# Nanobody mutations against a Dabb family protein

The target is a Dabb family protein from Actinomycetaceae. Its site is largely helical, with some loop residues, and mixes hydrophobic side chains with charges of both signs.

Target sequence: MLRHVVMWKISADKLGSNAVREDVAERLSAELRALVGVVPGIIDLQAGPNCMNDEENWDFGLVVDFEDEEALRNYAVHPAHLEVVKQIRAVVSARVAVDFKF

Starting nanobody: QVQLQESGGGLVQAGGSLRLSCTVSGRSLILTYLGWFRQAAGKGREFVAAMSWLTGDTYHTDSVKGRFTISKDSAKNTMYLQMNSLKPEDTAVYYCAHKERLLLDFGEGGFDNWGQGTQVTVSS

The predicted pose of the binder on its target:
Amino acid sequence: MLRHVVMWKISADKLGSNAVREDVAERLSAELRALVGVVPGIIDLQAGPNCMNDEENWDFGLVVDFEDEEALRNYAVHPAHLEVVKQIRAVVSARVAVDFKF
Amino acid sequence: QVQLQESGGGLVQAGGSLRLSCTVSGRSLILTYLGWFRQAAGKGREFVAAMSWLTGDTYHTDSVKGRFTISKDSAKNTMYLQMNSLKPEDTAVYYCAHKERLLLDFGEGGFDNWGQGTQVTVSS
């Protein structure tokens, strides 16, 4: 199986005057969770905002499991996933990721 | 609660132009879509156009593509529908609608909040 792990840092500069960082993190995490049942090939998916009071923690993250690399590639290009990623890119300053087999 | 108020409707001759406005209050528009629907007499509400507020991406139904342009003024929390080359079949009540889910399904059921509508009448 393949595990895809991602973390994001939200940019205050990209949020505008009416947006709250913690609210945006929760809403994007909910949209990532909503991909389950819409995007084929997701075995398990967990996403959520940072919940610990640590200044070095990033703002929200994703862990998602696939059968294999092909399933991850199909997920990556799926229209529902692409729309969520487009919105994420418009508000984040940084992204890190790792993919590993288990 | 999101509140939507349309304006700019009226009577116009075929071939003419009209600009509708939708002002939104109550919540941040980040991570939302705003859209325009229309309902001709005796018919159901149909999708006209939508935009992602954050990215600026736009979507149009085929019958208005090239004639209608959706745009925004972020400082005023206002979306616009510029309608050019108007035809009598564009006659309808036009509704502004608001959608918080990011799925690209612009069916009527996918929108959470609606304005009261503004009448557009195109005479021949």
């Amino acid at each position: 199986m393949l595990r895809h792990v991602v973390m994001w840092k939200i940019s205050a500069d990209k949020l505008g005057s009416n947006a709250v960082r913690e609210d945006v993190a929760e809403r994007l995490s909910a949209e990532l969770r909503a991909l389950v049942g819409v995007v084929p090939g997701i075995i398990d998916l967990q996403a959520g905002p940072n919940c610990m009071n640590d200044e070095e923690n990033w703002d929200f993250g994703l862990v998602v499991d696939f059968e294999d690399e092909e399933a991850l590639r199909n997920y990556a290009v799926h229209p529902a996933h692409l729309e969520v990623v487009k919105q994420i890119r418009a508000v984040v300053s940084a992204r890190v990721a790792v993919d590993f087999k288990f | 609660q999101v509140q939507l108020q349309e304006s700019g409707g009226g009577l116009v001759q075929a071939g003419g132009s009209l600009r509708l406005s939708c002002t939104v209050s109550g919540r941040s528009l980040i991570l939302t879509y705003l859209g325009w629907f229309r309902q001709a007499a005796g018919k159901g509400r149909e999708f006209v156009a939508a935009m992602s507020w954050l990215t600026g991406d736009t979507y149009h139904t085929d019958s208005v593509k090239g004639r209608f342009t959706i745009s925004k003024d972020s400082a005023k929390n206002t979306m616009y529908l510029q309608m050019n080359s108007l035809k009598p079949e564009d006659t309808a009540v036009y509704y502004c609608a608001h959608k918080e889910r990011l799925l690209l399904d612009f069916g009527e059921g996918g929108f959470d909040n609606w304005g009261q509508g503004t009448q557009v009448t195109v005479s021949s």

All structures and binding effects here come from computation, not experiment. Numbering is sequential along each chain, with no antibody scheme applied. Each round mutates the template, the best nanobody so far, and is compared with it.

## Round 1

Mutating aspartate 57 to lysine sends computed binding sharply down. In the template, this CDR2 aspartate forms a salt bridge with target Lys86. The variant has no reliable pose, plausibly because repulsion replaces attraction.

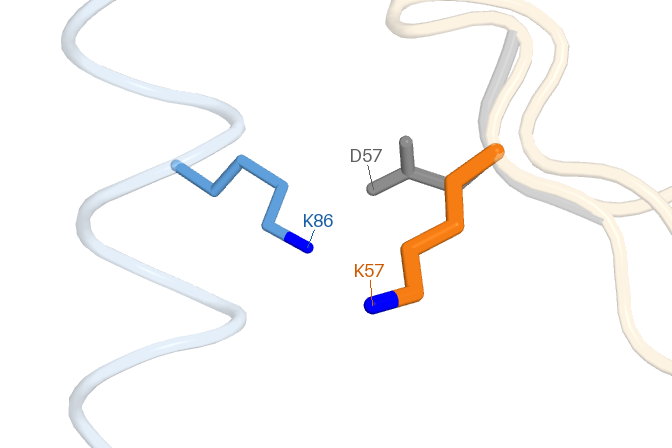
Aspartate 57 (gray) to lysine (orange), overlaid on the template pose near target Lys86 (blue). In every panel, a dashed line is a polar contact in that particular model; the discussion ignores those that don't recur across predictions.

## Round 2

Tyrosine 33 to asparagine with arginine 101 to lysine gives a much poorer predicted binder. Tyr33 in CDR1 packs against and hydrogen-bonds to target Glu83, while Arg101 in CDR3 pairs with target Glu31. Either shorter replacement might fall out of reach, but the model cannot place this variant confidently.

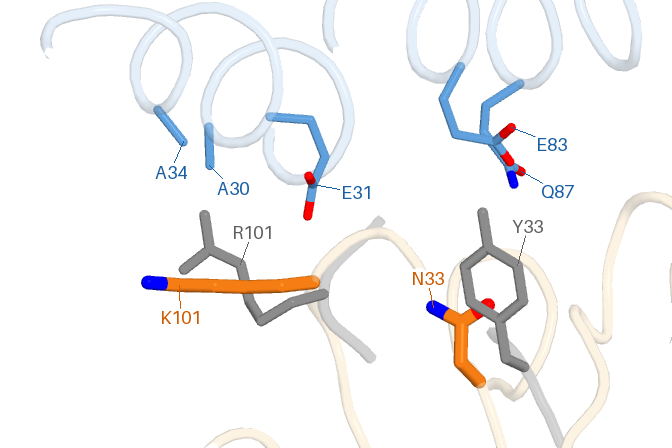
Tyrosine 33 to asparagine and arginine 101 to lysine, with target Glu31 and Glu83.

## Round 3

Serine 52 to phenylalanine underperforms badly in silico. The CDR2 serine hydrogen-bonds to target Gln87. A phenyl ring cannot make that bond and may crowd the interface, and no dependable pose emerges.

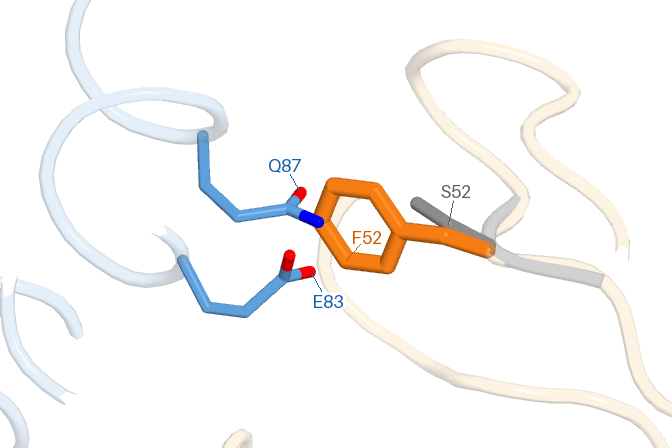
Serine 52 to phenylalanine, overlaid on the template pose near target Glu83 and Gln87.

## Round 4

Leucine 103 to phenylalanine leaves computed binding about level. The CDR3 leucine grazes target Val38 and Ala80, whereas the ring packs against both, and binder Leu31 gains contact with target Val24. The extra packing brings no clear benefit, so the template stays.

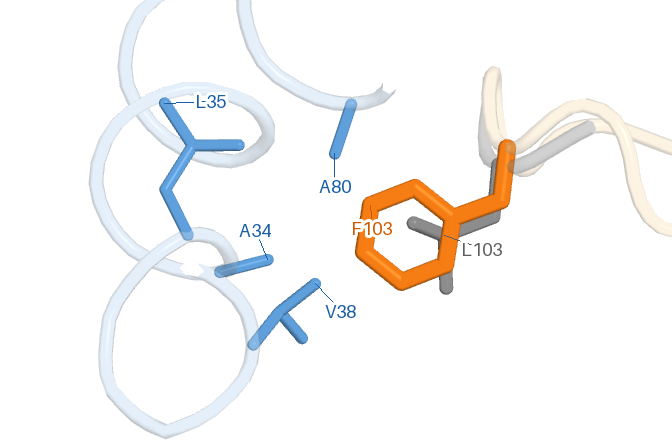
Leucine 103 to phenylalanine, with target Val38 and Ala80.

## Round 5

With aspartate 57 to lysine and leucine 104 to asparagine, the nanobody is far less likely to bind, by the model, and its pose is uncertain. Lys57 already produces such a drop alone, so the cost of changing Leu104, which rests against target Glu83, is unknown.

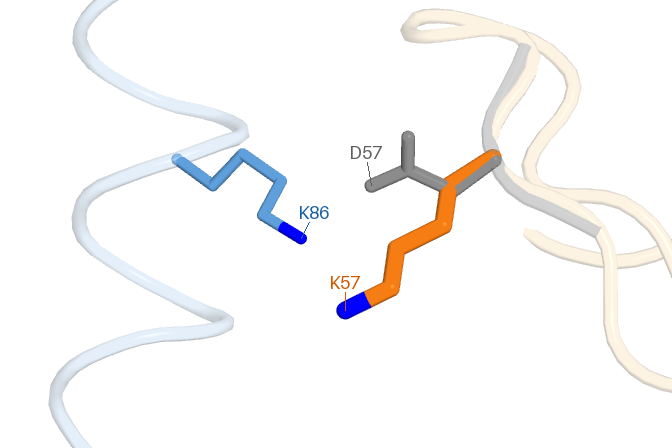
Aspartate 57 to lysine, overlaid on the template pose near target Lys86.

## Round 6

Serine 28 to valine, tyrosine 33 to leucine and leucine 103 to aspartate together drive computed binding far down. Ser28 in CDR1 normally touches target Asn18. Leu33 cannot hydrogen-bond to target Glu83, and Asp103 brings charge toward a hydrophobic patch. Either could matter, but no clear pose results.

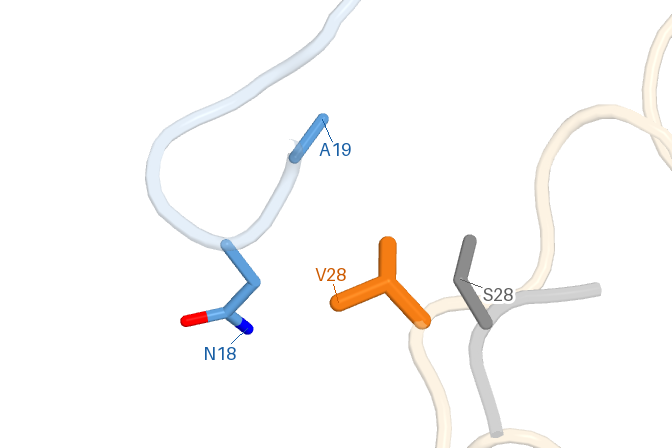
Serine 28 to valine, with target Asn18 and Ala19.

## Round 7

Leucine 54 to tyrosine plus tyrosine 59 to histidine makes a far poorer predicted binder, with no trustworthy pose. Within CDR2, Leu54 nestles against target Gln87, Ala90 and Val91, while Tyr59 only brushes target Glu83. Crowding at 54 is a plausible but unisolated cause.

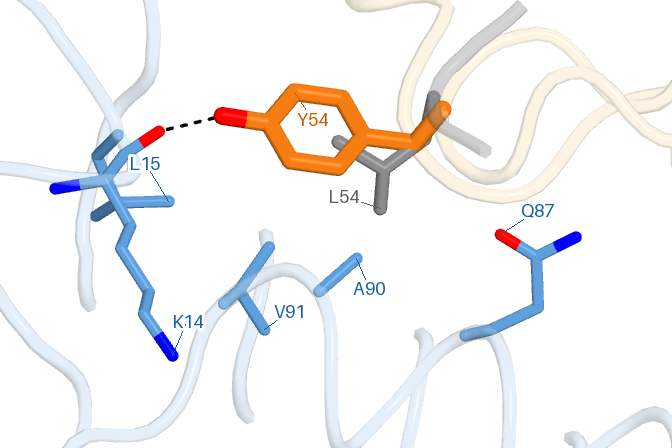
Leucine 54 to tyrosine, with target Gln87, Ala90 and Val91.

## Round 8

Tyrosine 33 to tryptophan underperforms in silico and leaves the pose unresolved. Tryptophan keeps an aromatic surface but lacks the hydroxyl, suggesting that the hydrogen bond to target Glu83 depends on tyrosine's particular geometry.

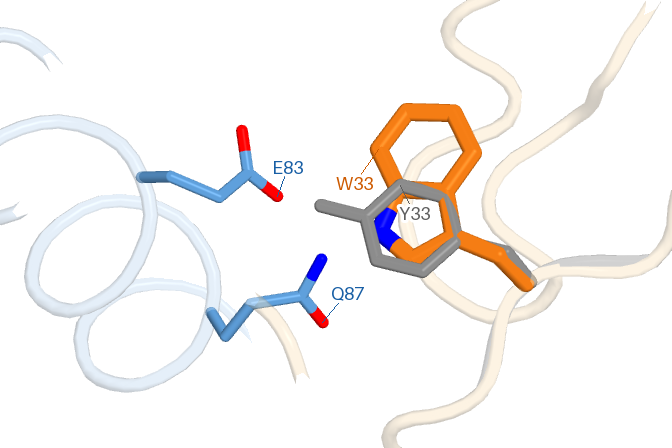
Tyrosine 33 to tryptophan, with target Glu83 and Gln87.

## Round 9

Serine 28 to glutamate raises computed binding. The longer side chain keeps the contact with target Asn18 and adds Ala19, while binder Glu100 gains a salt bridge to target Arg27. Both changes may contribute, and this variant becomes the template.

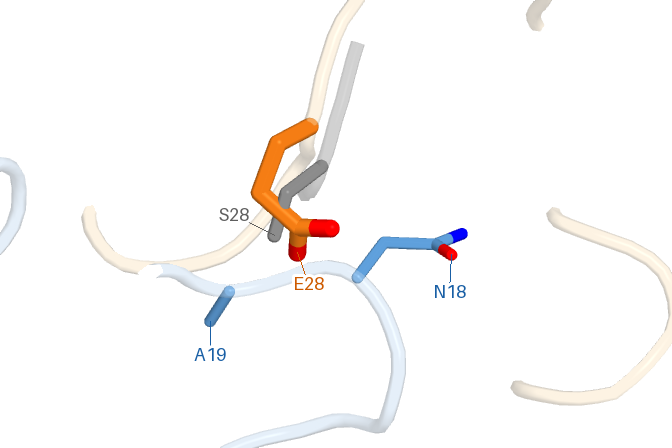
Serine 28 to glutamate, with target Asn18 and Ala19.

## Round 10

Glutamate 28 to tryptophan, isoleucine 30 to aspartate and leucine 31 to glutamine yield a much poorer predicted binder that cannot be placed reliably. In the template, Ile30 covers target Leu15 and Ala19, and Leu31 covers target Val24, Arg27 and Leu28. Polar replacements probably suit this largely hydrophobic surface poorly, though Trp28 may also contribute.

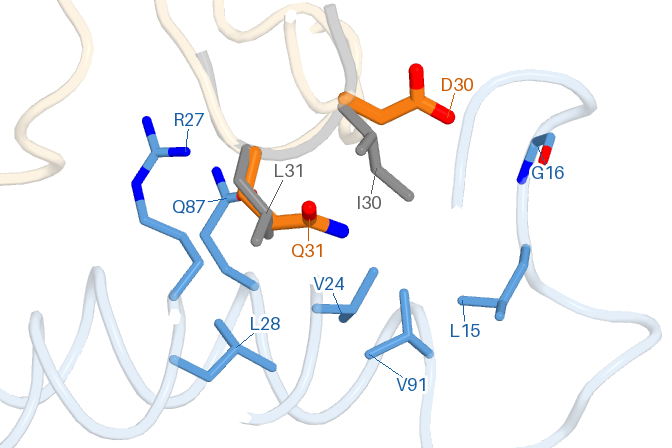
Isoleucine 30 to aspartate and leucine 31 to glutamine, with target Leu15, Val24, Arg27 and Leu28.

## Round 11

Aspartate 57 to arginine makes the nanobody much less likely to bind, by the model, with no settled pose. Although Asp57 now lies near the like-charged target Glu83, its bridge to target Lys86 appears to matter more. Both positive replacements lose heavily.

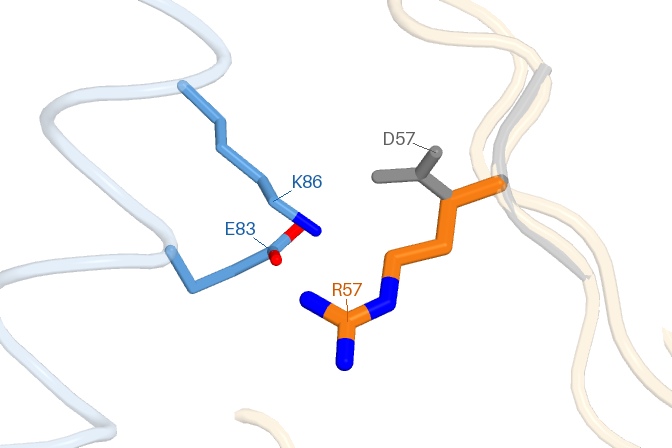
Aspartate 57 to arginine, overlaid on the template pose near target Glu83 and Lys86.

## Round 12

Isoleucine 30 to leucine with glutamate 100 to tryptophan outperforms the template in silico and replaces it. Leu30 keeps target Leu15 but loses Ala19 and a backbone hydrogen bond to target Arg27. In CDR3, Trp100 trades the salt bridge with that arginine for a backbone hydrogen bond, and binder Leu31 gains one too. Binder Arg27 also no longer sits close to target Arg27, possibly easing repulsion.

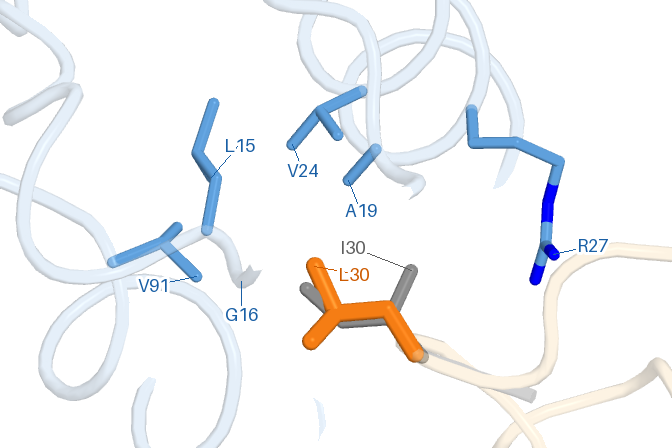
Isoleucine 30 to leucine, with target Leu15, Ala19 and Arg27.

## Round 13

Computed binding goes up with threonine 32 to serine, leucine 103 to methionine and glycine 109 to glutamate, and all three are kept. Positions 32 and 109 make no lasting target contact, and Met103 only skims target Val38. Binder Asp57 is no longer close to target Glu83, but the contacts otherwise explain little.

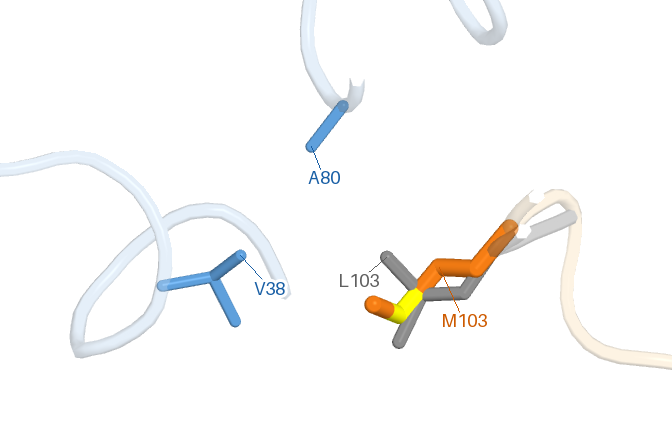
Leucine 103 to methionine, with target Val38 and Ala80.

## Round 14

Leucine 30 to isoleucine and tryptophan 100 to arginine give a better predicted binder, which becomes the template. Ile30 recovers target Ala19. Arg100 retains the backbone hydrogen bond to target Arg27 and also packs against it. The added packing at the two positions may outweigh the closeness of like charges.

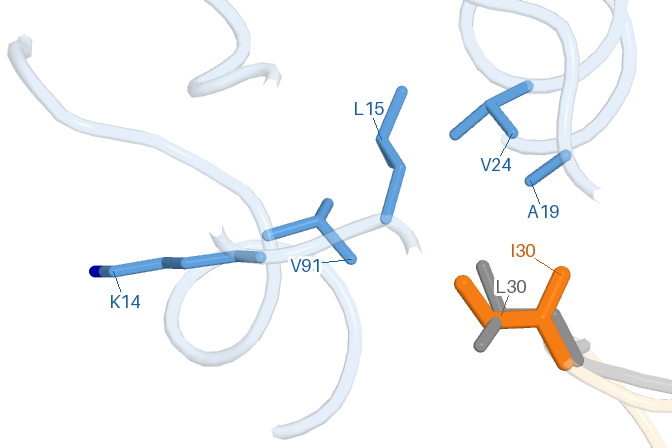
Leucine 30 to isoleucine, with target Leu15 and Ala19.

## Round 15

Aspartate 57 to serine with methionine 103 to leucine lowers computed binding steeply. The salt bridge to target Lys86 becomes a hydrogen bond, and the faint contact at 103 shifts from target Val38 to Ala80. Earlier templates carry Leu103, so the lost charge is the likelier cause.

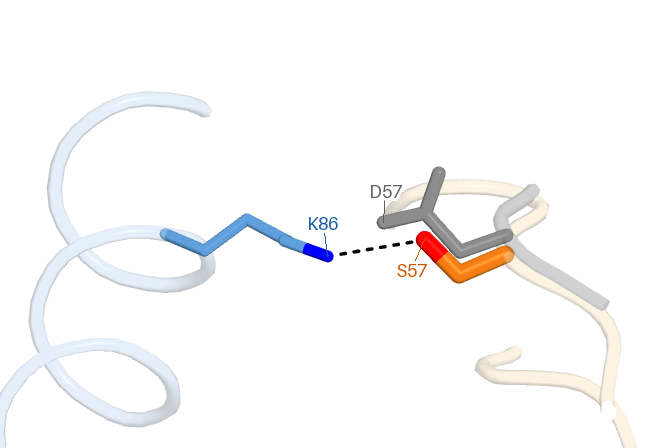
Aspartate 57 to serine, with target Lys86.

## Round 16

Leucine 31 to phenylalanine plus serine 52 to glycine underperforms by a wide margin in silico, leaving the pose in doubt. The ring may fit poorly against target Val24, Arg27 and Leu28, and glycine has no hydroxyl for target Gln87. The two effects cannot be separated.

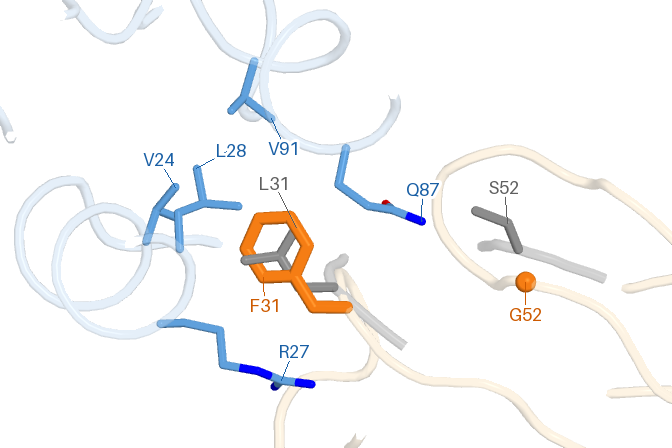
Leucine 31 to phenylalanine and serine 52 to glycine, with target Val24, Arg27, Leu28 and Gln87.

## Round 17

After leucine 54 to valine and leucine 104 to glutamate, binding is far less likely, by the model. Valine may be too short for target Ala90 and Val91, while Glu104 would face the like-charged target Glu83. No convincing pose is available to check either idea.

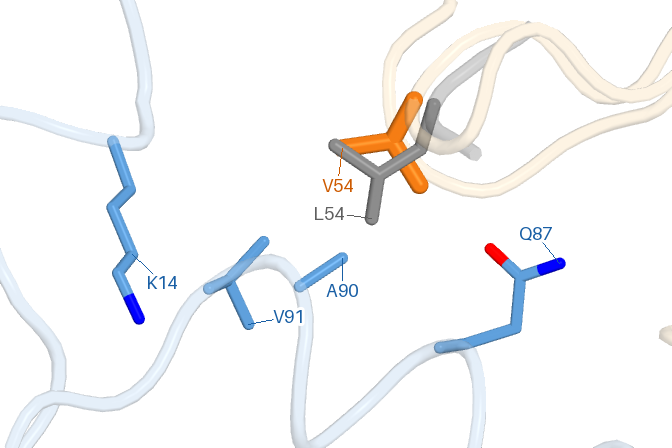
Leucine 54 to valine, with target Gln87, Ala90 and Val91.

## Round 18

Aspartate 57 to serine with arginine 100 to glutamate produces a much poorer predicted binder. Ser57 again offers target Lys86 only a hydrogen bond. Glu100 merely grazes target Arg27 and Glu31, without its earlier salt bridge, and binder Arg27 again approaches target Arg27. Either mutation could be responsible.

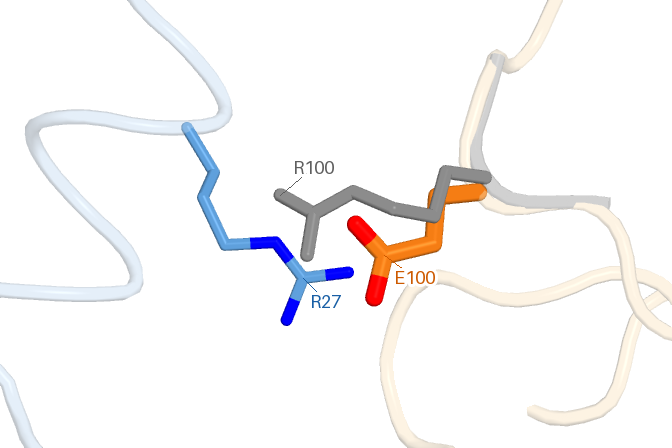
Arginine 100 to glutamate, with target Arg27.

## What the predictions favor

The best design comes from round 14 and differs from the start by Glu28, Ser32, Arg100, Met103 and Glu109. It is a far better predicted binder, with a moderately confident interface.

Final nanobody: QVQLQESGGGLVQAGGSLRLSCTVSGRELILSYLGWFRQAAGKGREFVAAMSWLTGDTYHTDSVKGRFTISKDSAKNTMYLQMNSLKPEDTAVYYCAHKRRLMLDFGEEGFDNWGQGTQVTVSS

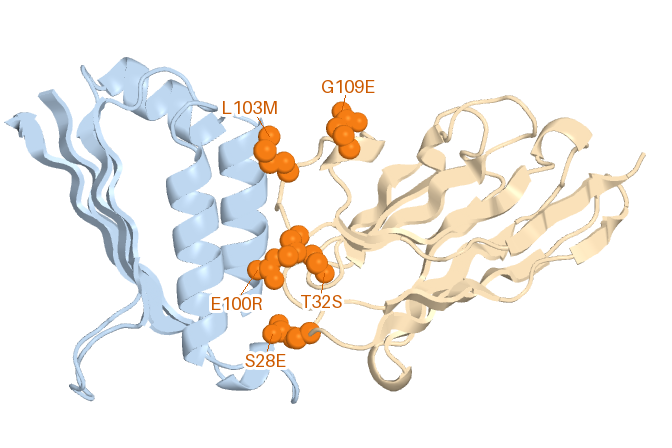
The final complex, with the target pale blue, the binder pale orange and side chains that differ from the start as orange spheres.

The predictions favor a negative charge at binder position 57 for target Lys86, tyrosine at 33 for target Glu83, and a small hydrogen-bonding residue at 52 for target Gln87. Glutamate at 28 improves on serine beside target Asn18 and Ala19.

Evidence elsewhere comes from combined mutations or contacts alone. Aliphatic side chains appear to suit binder positions 30 and 31, over the target's Leu15, Val24 and Leu28, and position 54, over its Ala90 and Val91. In CDR3, Arg100 packs against target Arg27, Arg101 and Leu102 engage target Glu31, and Leu104 rests on target Glu83. Position 103 tolerates several hydrophobic residues.

The model argues most directly against positive charge at 57, a bulky ring at 52 and tryptophan at 33. More tentatively, it disfavors a neutral residue at 57, resizing Leu54, and polar replacements at 30, 31 or 104.